User: The target is the protein ARAD1C07722p, possibly just one domain of it, and the binder is a nanobody.

Target sequence: MAKPSVLFVCVHNAGRSQMAAGYLSHLAGDTIEVRSAGSAPANSINPVVVEAMLEEGIDIRNQKPKILTTDAVQASDVVITMGCGDACPVFPGKRYLDWKLDDPAGEGIDAVRTIRQEIRQRIEGLLELL

Starting binder: QVQLQESGGGLVQAGGSLRLSCAASGNSFDLAAMGWYRQAPGKERELVASIILSRIINYADSVKGRFTISRDNAKNTVYLQMNSLKPEDTAVYYCAAARWFLGTSGIVKEEEYQYWGQGTQVTVSS

Modelled complex:
């Protein structure tokens, strides 16, 4: 059977979408195609986010922020925007969700841990629906 | 699981303004689409304004330039600022929301909205 595909989108692709993609890949990467992108990608992944994910045993150090493309959206079955208000093209036959999450940019580890926990809960719920 | 409560309706003179609020409660933080619909007596319910993925905004032609939809993400509340009101704007205004939608033809159709409020009456006198 074809793998379902999920695209996570935030503004910078350096925090929220990287954490979500990391969790989903860690838990179900063999059975789910996982992508992430940003509408205005940062130069590099947020190091505090990397630290927070490593605390959970999830290594995202090699991830690079990347620009959201229409091709990435079109190739995905599920598209999840992450509370950033970014414009995302809407194509027929795609399931669109919007997760309202705080931006970890410029925040210390305690705030990032809170955002991480909210993402984890949403990822666990998503797995039950896929 | 999601409850929508409209407020801000009432009686107003033509040319006046009202601001409607729609507070979402329950498991309501992750709503992918929210909108305002209205229904005048003897007429079908029609879209007034919608906000999709927190950024894509649509208006009915009859309200463009007069009405503004906005969202307060922290309060999970959607607003409809109604300026330059006309007697033909008289209707019950309903808030609607969807947790997810299918991107059919690039729009969210009325039947995709999963949650509806009870409505708030707006009456515009001449």
């Amino acid at each position: 059977m074809a793998k379902p595909s999920v695209l996570f989108v935030c503004v910078h692709n350096a925090g929220r979408s990287q954490m979500a993609a990391g969790y989903l890949s860690h838990l179900a990467g063999d059975t789910i195609e996982v992508r992430s992108a940003g509408s205005a990608p940062a130069n590099s992944i947020n190091p505090v986010v990397v630290e927070a994910m490593l605390e959970e045993g999830i290594d995202i150090r090699n991830q690079k922020p990347k620009i959201l493309t229409t091709d990435a959206v079109q190739a995905s079955d599920v598209v999840i925007t992450m509370g950033c208000g970014d414009a995302c093209p809407v194509f027929p036959g795609k399931r669109y969700l919007d997760w309202k999450l705080d931006d970890p940019a410029g925040e210390g580890i305690d705030a990032v841990r809170t955002i991480r926990q909210e993402i984890r809960q949403r990822i666990e719920g998503l797995l039950e629906l896929l | 699981q999601v409850q929508l409560q409209e407020s801000g309706g009432g009686l107003v003179q033509a040319g006046g303004s009202l601001r409607l609020s729609c507070a979402a409660s329950g498991n309501s933080f992750d709503l992918a689409a929210m909108g305002w619909y209205r229904q005048a007596p003897g007429k079908e319910r029609e879209l007034v304004a919608s906000i999709i993925l927190s950024r894509i905004i649509n208006y009915a032609d009859s309200v463009k330039g007069r009405f503004t939809i906005s969202r307060d993400n922290a309060k999970n509340t959607v607003y409809l600022q109604m300026n330059s009101l006309k007697p033909e704007d008289t209707a019950v205004y309903y808030c609607a929301a969807a947790r997810w939608f299918l991107g059919t033809s690039g729009i969210v159709k009325e039947e995709e909205y999963q949650y509806w409020g009870q409505g708030t009456q707006v009456t515009v006198s001449s």

Where is the site?

Model: It centers on the target strand from R95 to D98, with the preceding loop and a helix that includes R122 to L129. Numbering is sequential along each chain, without an antibody scheme. Every structure and binding outcome here is computed, and none is measured.

User: Trial 1 makes D to Y at position 30 in CDR1, S to F at 54 in CDR2, and F to Y at 101 in CDR3. Does predicted affinity improve?

Model: Binder D30 forms a salt bridge with target R122, rests against W99 and hydrogen-bonds to the K100 backbone. Binder S54 hydrogen-bonds to target D98, and binder F101 lies against target Y96, backbone paired to backbone. No, predicted affinity drops sharply, and no reliable pose emerges. Trading two small polar groups for rings may be responsible.

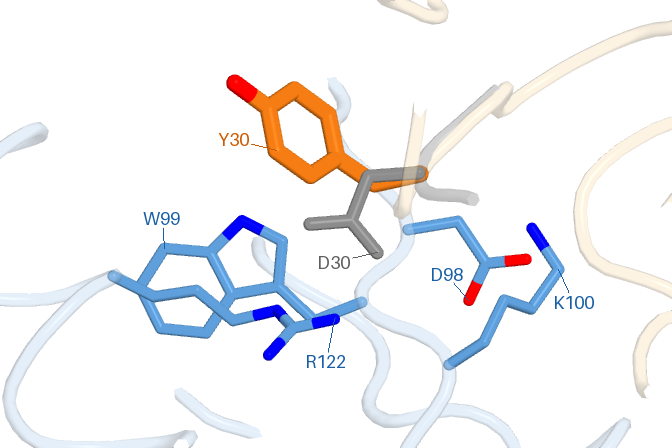
D to Y at position 30 is shown with the old side chain gray, the new one orange, and target D98, W99, K100 and R122 blue. These views use one predicted model apiece and draw its polar contacts as dashes; the description keeps to bonds found in a majority of the models.

User: Rate trial 2 as positive, negative or null for computed affinity: D to N at position 30, plus R to K at 55 and I to P at 56 in CDR2.

Model: Binder D30 pairs with target R122, R55 lies along target G85 to A87, and I56 grazes target C88 and V90. Strongly negative, the prediction says, so the starting design remains the current lead. The variant cannot be placed confidently, perhaps because asparagine lacks the charge or proline distorts CDR2.

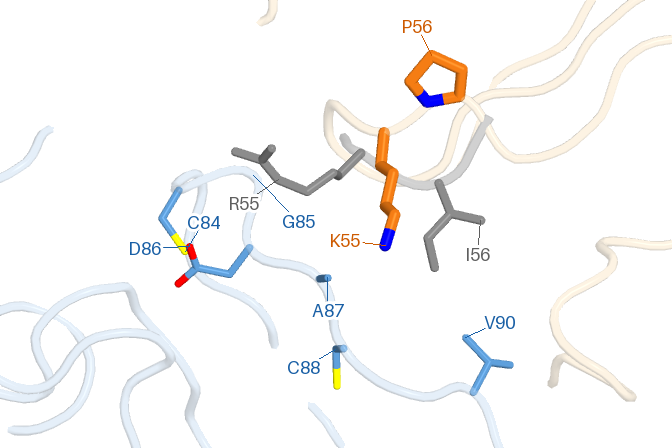
R to K at position 55 and I to P at 56 appear beside target C84 to C88 and V90.

User: Explain what trial 3, F to Y at position 29 in CDR1, does to modelled binding.

Model: Binder F29 brushes target K100 and R122. The replacement enhances predicted binding and joins the current lead. Binder Y29 only grazes target K100, while binder L102 gains contact with target R95. The local contacts do not explain the gain.

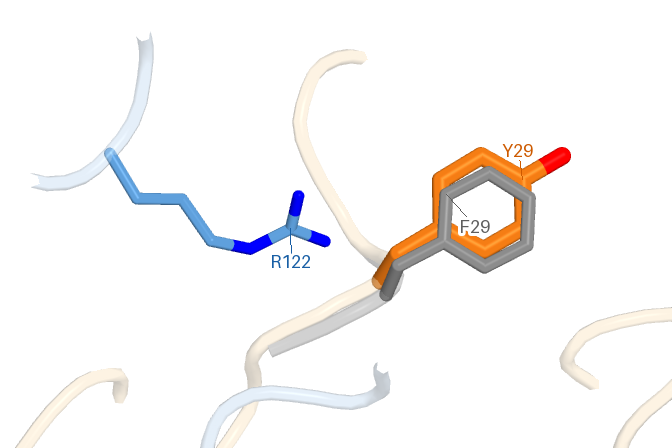
F to Y at position 29 is shown near target R122.

User: Trial 4 makes S to K at position 54, I to L at 56, and R to M at 99 in CDR3. True or false: it is expected to bind as well as the current lead.

Model: Binder S54 hydrogen-bonds to target D98 and K100, I56 meets target G85 and D86, and R99 skims target Y96 and L97. False; it is predicted to bind far less well, with no dependable pose. A lysine near target K100 might be repelled, though no replacement is isolated.

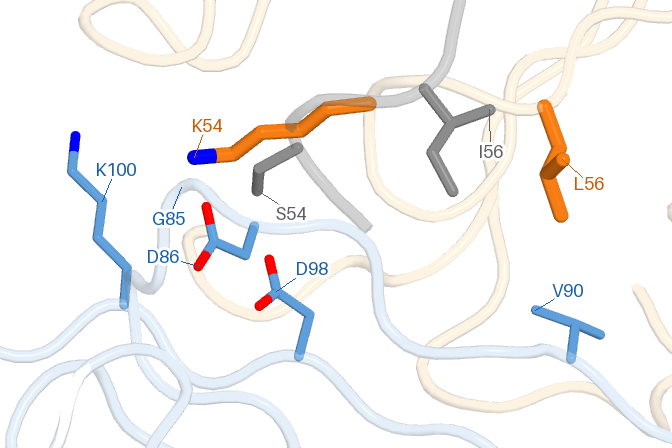
S to K at position 54 and I to L at 56 appear with target G85, D86, D98 and K100.

User: Does trial 5 improve predicted affinity, with R to P at position 55, plus L to G at 102 and S to Y at 105 in CDR3?

Model: Binder R55 runs along target C84 to D86, with a salt bridge to D86 and a hydrogen bond to the G83 backbone. Binder L102 leans on target R95, and S105 grazes target P92. No, computed affinity falls steeply, and the placement is uncertain. Removing two contacting side chains plausibly costs too much.

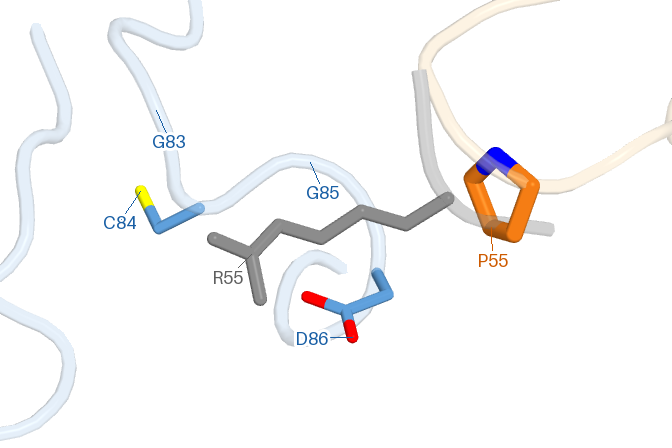
R to P at position 55 is shown beside target G83 to D86.

User: Rate trial 6 for modelled affinity: I to L at position 56, L to F at 102, and G to N at 103 in CDR3.

Model: Binder I56 touches target G85 and D86, L102 touches target R95, and G103 pairs backbones with target G93 and K94. Null, most likely, by prediction, so the current lead stays.

Binder L56 now meets target V90, and F102 covers target G93 to R95. Binder N103 keeps the pairing, hydrogen-bonds to the target F91 backbone and touches F91, P92 and Y96. Other gains include a salt bridge from binder E112 to target R95, but hydrogen bonds to target D98 and K100 disappear, so gains and losses may cancel.

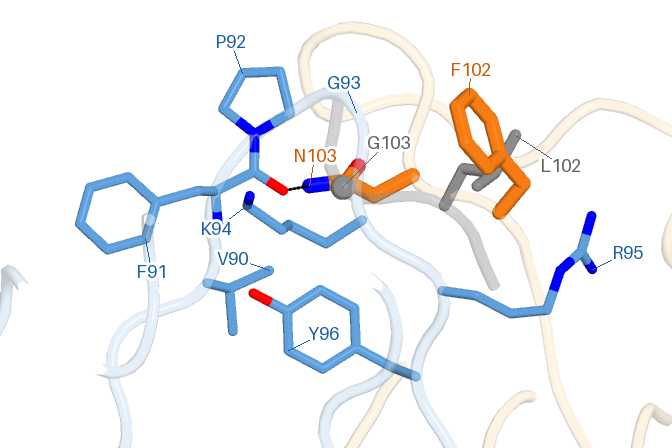
G to N at position 103 and L to F at 102 appear along target V90 to Y96.

User: What does trial 7, L to Y at position 102, do to computed binding?

Model: Binder L102 rests on target R95. Predicted binding is essentially unchanged, and leucine stays. The tyrosine touches target K94 and R95 and hydrogen-bonds to the latter, but binder R55 loses its salt bridge to target D86, possibly offsetting that.

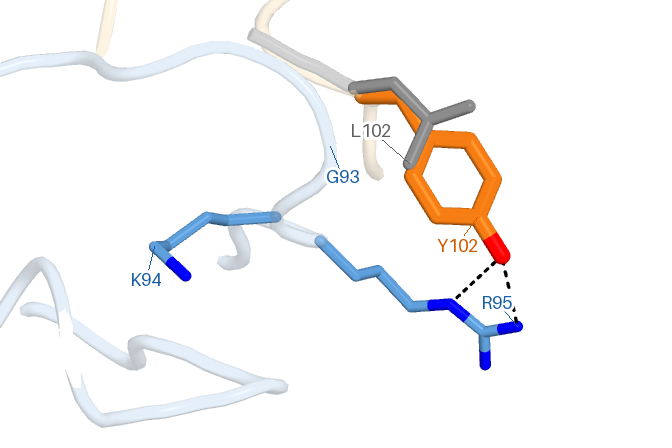
L to Y at position 102 is shown with target G93, K94 and R95.

User: Trial 8 makes L to F at position 31 in CDR1, F to Y at 101, and G to P at 103. True or false: predicted binding matches the current lead's.

Model: All three old residues make backbone hydrogen bonds: L31 to target K100, F101 to target Y96, which it also lies against, and G103 to target G93 and K94. False; modelled binding is much weaker, without a trustworthy pose. Proline is a plausible cause, since it restricts the backbone and lacks an amide hydrogen.

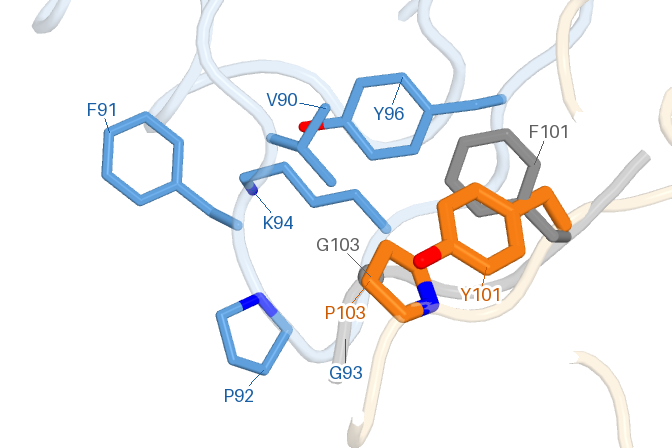
G to P at position 103 and F to Y at 101 appear with target V90 to K94 and Y96.

User: Tell me whether trial 9 improves predicted affinity: L to F at position 53 in CDR2, R to I at 99, and F to Y at 101.

Model: Binder L53 touches target G85 and Y96, R99 skims target Y96 and L97, and F101 pairs with target Y96. Yes, predicted affinity improves, and all three enter the current lead.

The pose shifts. Binder F53 spans target Y96 to D98, I99 reaches target L129, and Y101 keeps the pairing. Binder Y29 settles on target G125 and L129, and S28 hydrogen-bonds to target E128, while CDR1 gives up hydrogen bonds to target K100 and contact with L97. Better nonpolar coverage of strand and helix may explain the gain. Tyrosine at 101, also present in trials 1 and 8, is evidently tolerated here.

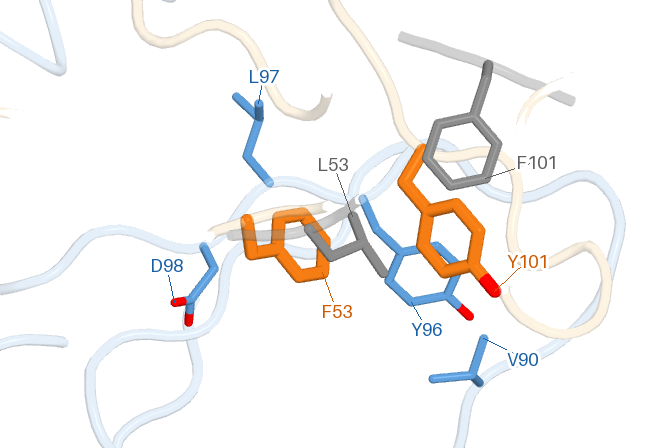
L to F at position 53 and F to Y at 101 are shown with target V90 and Y96 to D98.

User: Is trial 10, Y to E at position 29, expected to be positive, negative or null?

Model: Binder Y29 lies on target G125 and L129. Negative, according to the prediction, so tyrosine stays. Glutamate finds no lasting contact, and the hydrogen bond to target E128 passes from binder S28 to N27. A carboxylate probably suits this nonpolar patch poorly.

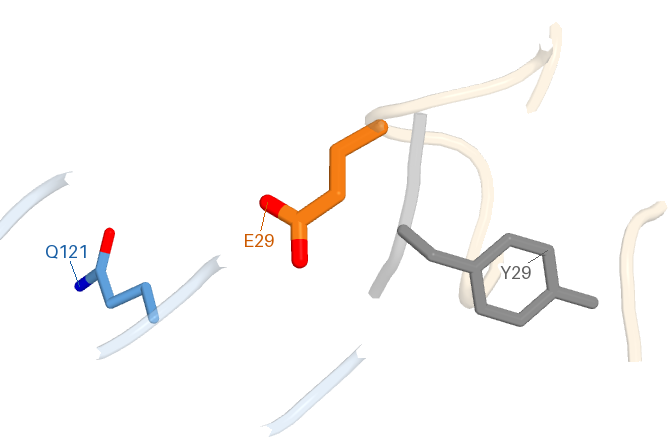
Y to E at position 29 appears near target Q121.

User: Explain the effect of trial 11: S to N at position 28 in CDR1, with L to Y at 102 and T to R at 104 in CDR3.

Model: Binder S28 hydrogen-bonds to target E128, L102 touches target R95 and pairs backbones with G93, and binder T104 has no stable partner. The set enhances computed binding and becomes the current lead. Binder N28 keeps its bond and also nestles against target E128, while binder Y102 keeps leucine's contacts and R104 stays free. The closer fit at 28 may help, but credit cannot be assigned.

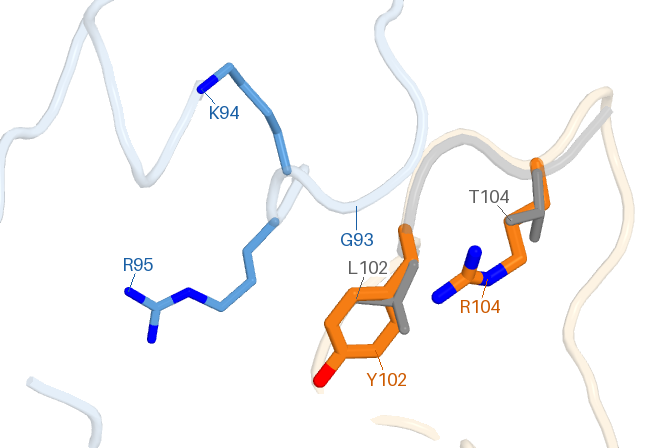
L to Y at position 102 and T to R at 104 are shown with target G93 to R95.

User: Trial 12 makes F to N at position 53, I to L at 99, and Y to F at 101. True or false: it is predicted to hold the target as well as the current lead.

Model: Binder F53 covers target Y96 to D98, I99 meets target L129, and Y101 pairs with target Y96. False; expected binding is far poorer, with no clear pose. Losing the ring at 53 is the most drastic change and a reasonable suspect.

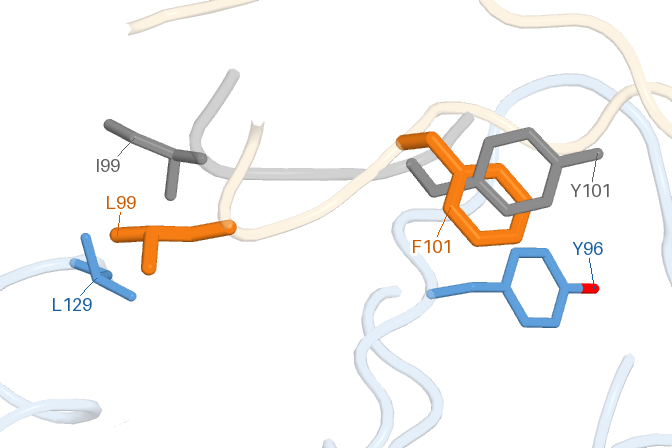
Y to F at position 101 and I to L at 99 appear with target Y96 and L129.

User: Does trial 13, F to L at position 53 alone, improve computed affinity?

Model: Binder F53 again starts on target Y96 to D98. No, predicted affinity drops, so phenylalanine stays. Leucine reaches the same residues, and binder D30 and W100 even add contacts with target W99 and Y96, respectively. The broad ring probably fits the strand better than a branched chain.

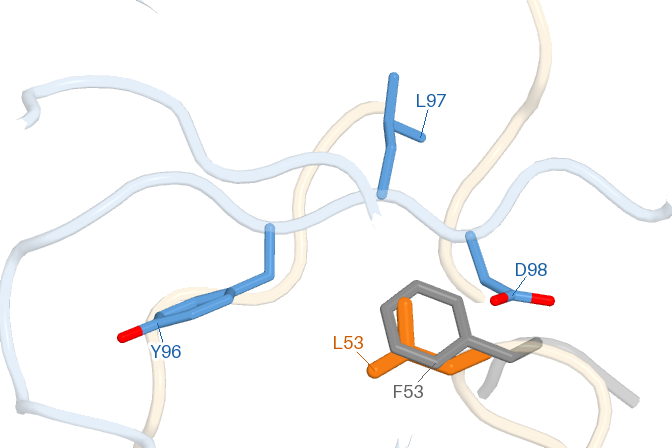
F to L at position 53 is shown against target Y96, L97 and D98.

User: Rate trial 14: L to F at position 31, R to H at 55, and K to L at 109 in CDR3.

Model: Binder R55 now forms a salt bridge with target D98, while binder L31 and K109 have no persistent contact. Positive, most likely, for predicted affinity, and this becomes the current lead. Binder H55 only brushes target D98, and the other two remain unengaged. Binder Y102 gains contact with target G93, and D30 loses a hydrogen bond to target W99. These contacts leave the gain unexplained.

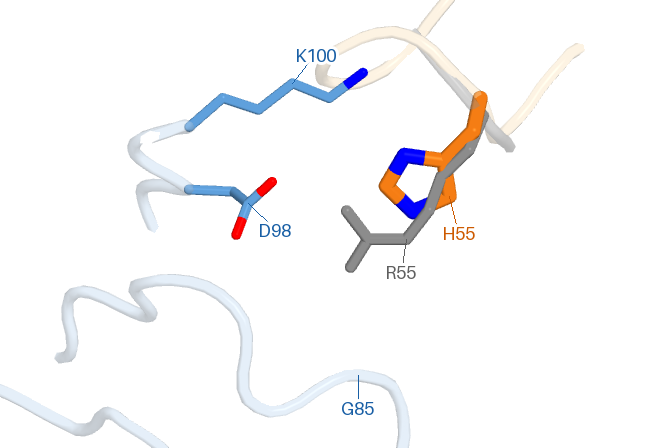
R to H at position 55 appears with target G85, D98 and K100.

User: Explain what trial 15 does: N to M at position 28, Y to K at 102, and G to S at 103.

Model: Binder N28 hydrogen-bonds to target E128, Y102 lies on target G93 and R95, and G103 lightly touches target V90 to P92, K94 and Y96. The set severely impairs predicted binding, leaving the pose unresolved. Methionine cannot reproduce asparagine's side-chain hydrogen bond, and lysine may be repelled by target R95.

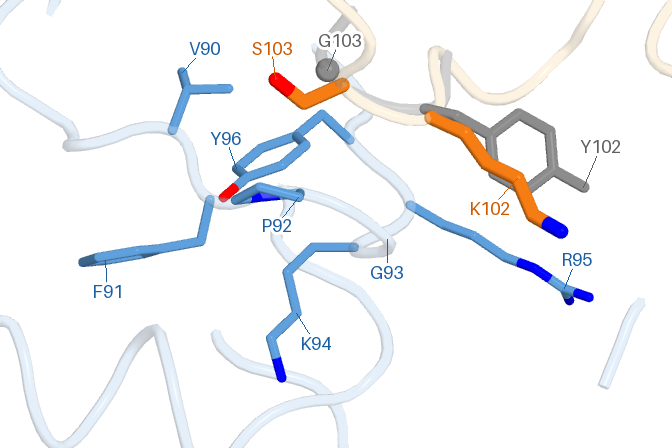
Y to K at position 102 and G to S at 103 are shown along target V90 to Y96.

User: Trial 16 makes N to S at position 28, S to R at 54, and G to A at 103. True or false: it is expected to bind as well as the current lead.

Model: Binder N28 bonds to and rests on target E128, binder S54 has no regular partner, and G103 skims the target loop and Y96. False; it is predicted to bind much less well. Binder S28 keeps only the hydrogen bond, and A103 presses on target Y96. Binder R54 forms a salt bridge with target D98 but sits against target K100. Charge repulsion or crowding at the loop may outweigh the new contacts.

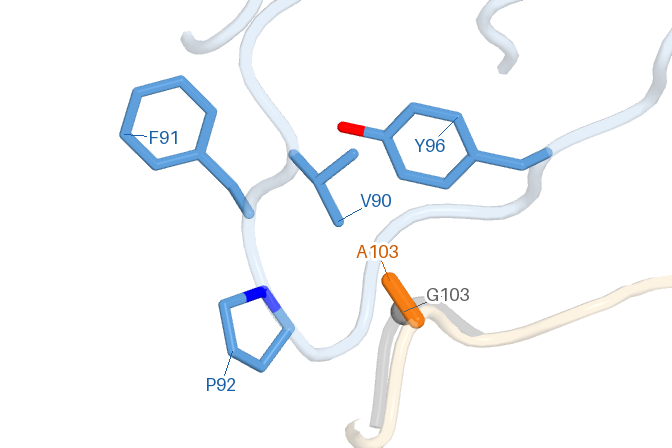
G to A at position 103 appears with target V90, F91, P92 and Y96.

User: Which design is best overall?

Model: The trial 14 design, which carries the replacements from trials 3, 9, 11 and 14. It is predicted to bind far better than the start, with a confidently modelled interface.

Final binder: QVQLQESGGGLVQAGGSLRLSCAASGNNYDFAAMGWYRQAPGKERELVASIIFSHIINYADSVKGRFTISRDNAKNTVYLQMNSLKPEDTAVYYCAAAIWYYGRSGIVLEEEYQYWGQGTQVTVSS

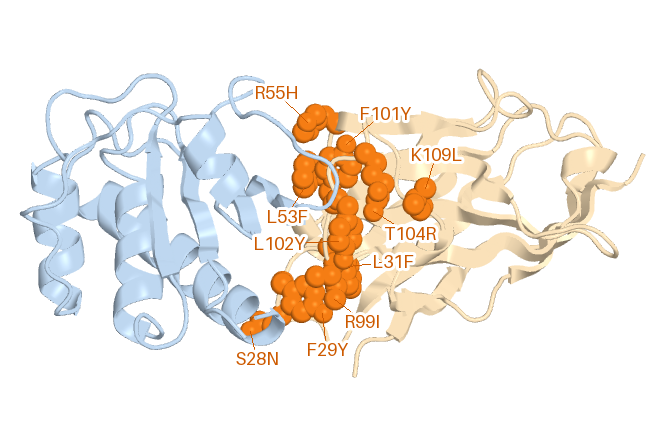
The whole final complex shows the target pale blue, the binder pale orange, and side chains that differ from the start as orange spheres.

User: What does this target want from a binder?

Model: The predictions favor aromatic coverage of its strand. Binder F53 spans target Y96 to D98 and outperforms leucine. Binder Y101 and Y102 pair backbones with target Y96 and G93, although position 102 also accepts leucine or phenylalanine in earlier designs. Binder W100, never replaced, links strand and helix through target V78, R95, L97, L126 and L129.

At the helix, they favor tyrosine at binder position 29 and nonpolar I99 against target L129, flanked by a hydrogen-bonding residue at 28 for target E128 and an acid at 30 for target R122.

They disfavor glutamate at binder position 29. Less certainly, because those replacements come in groups, they disfavor losing the acid at 30, large residues at 54, glycine or lysine at 102, and proline in the contacting loops. Glycine is the safest choice at 103, though asparagine is tolerated in the earlier pose. Extra contacts alone do not guarantee better predicted binding.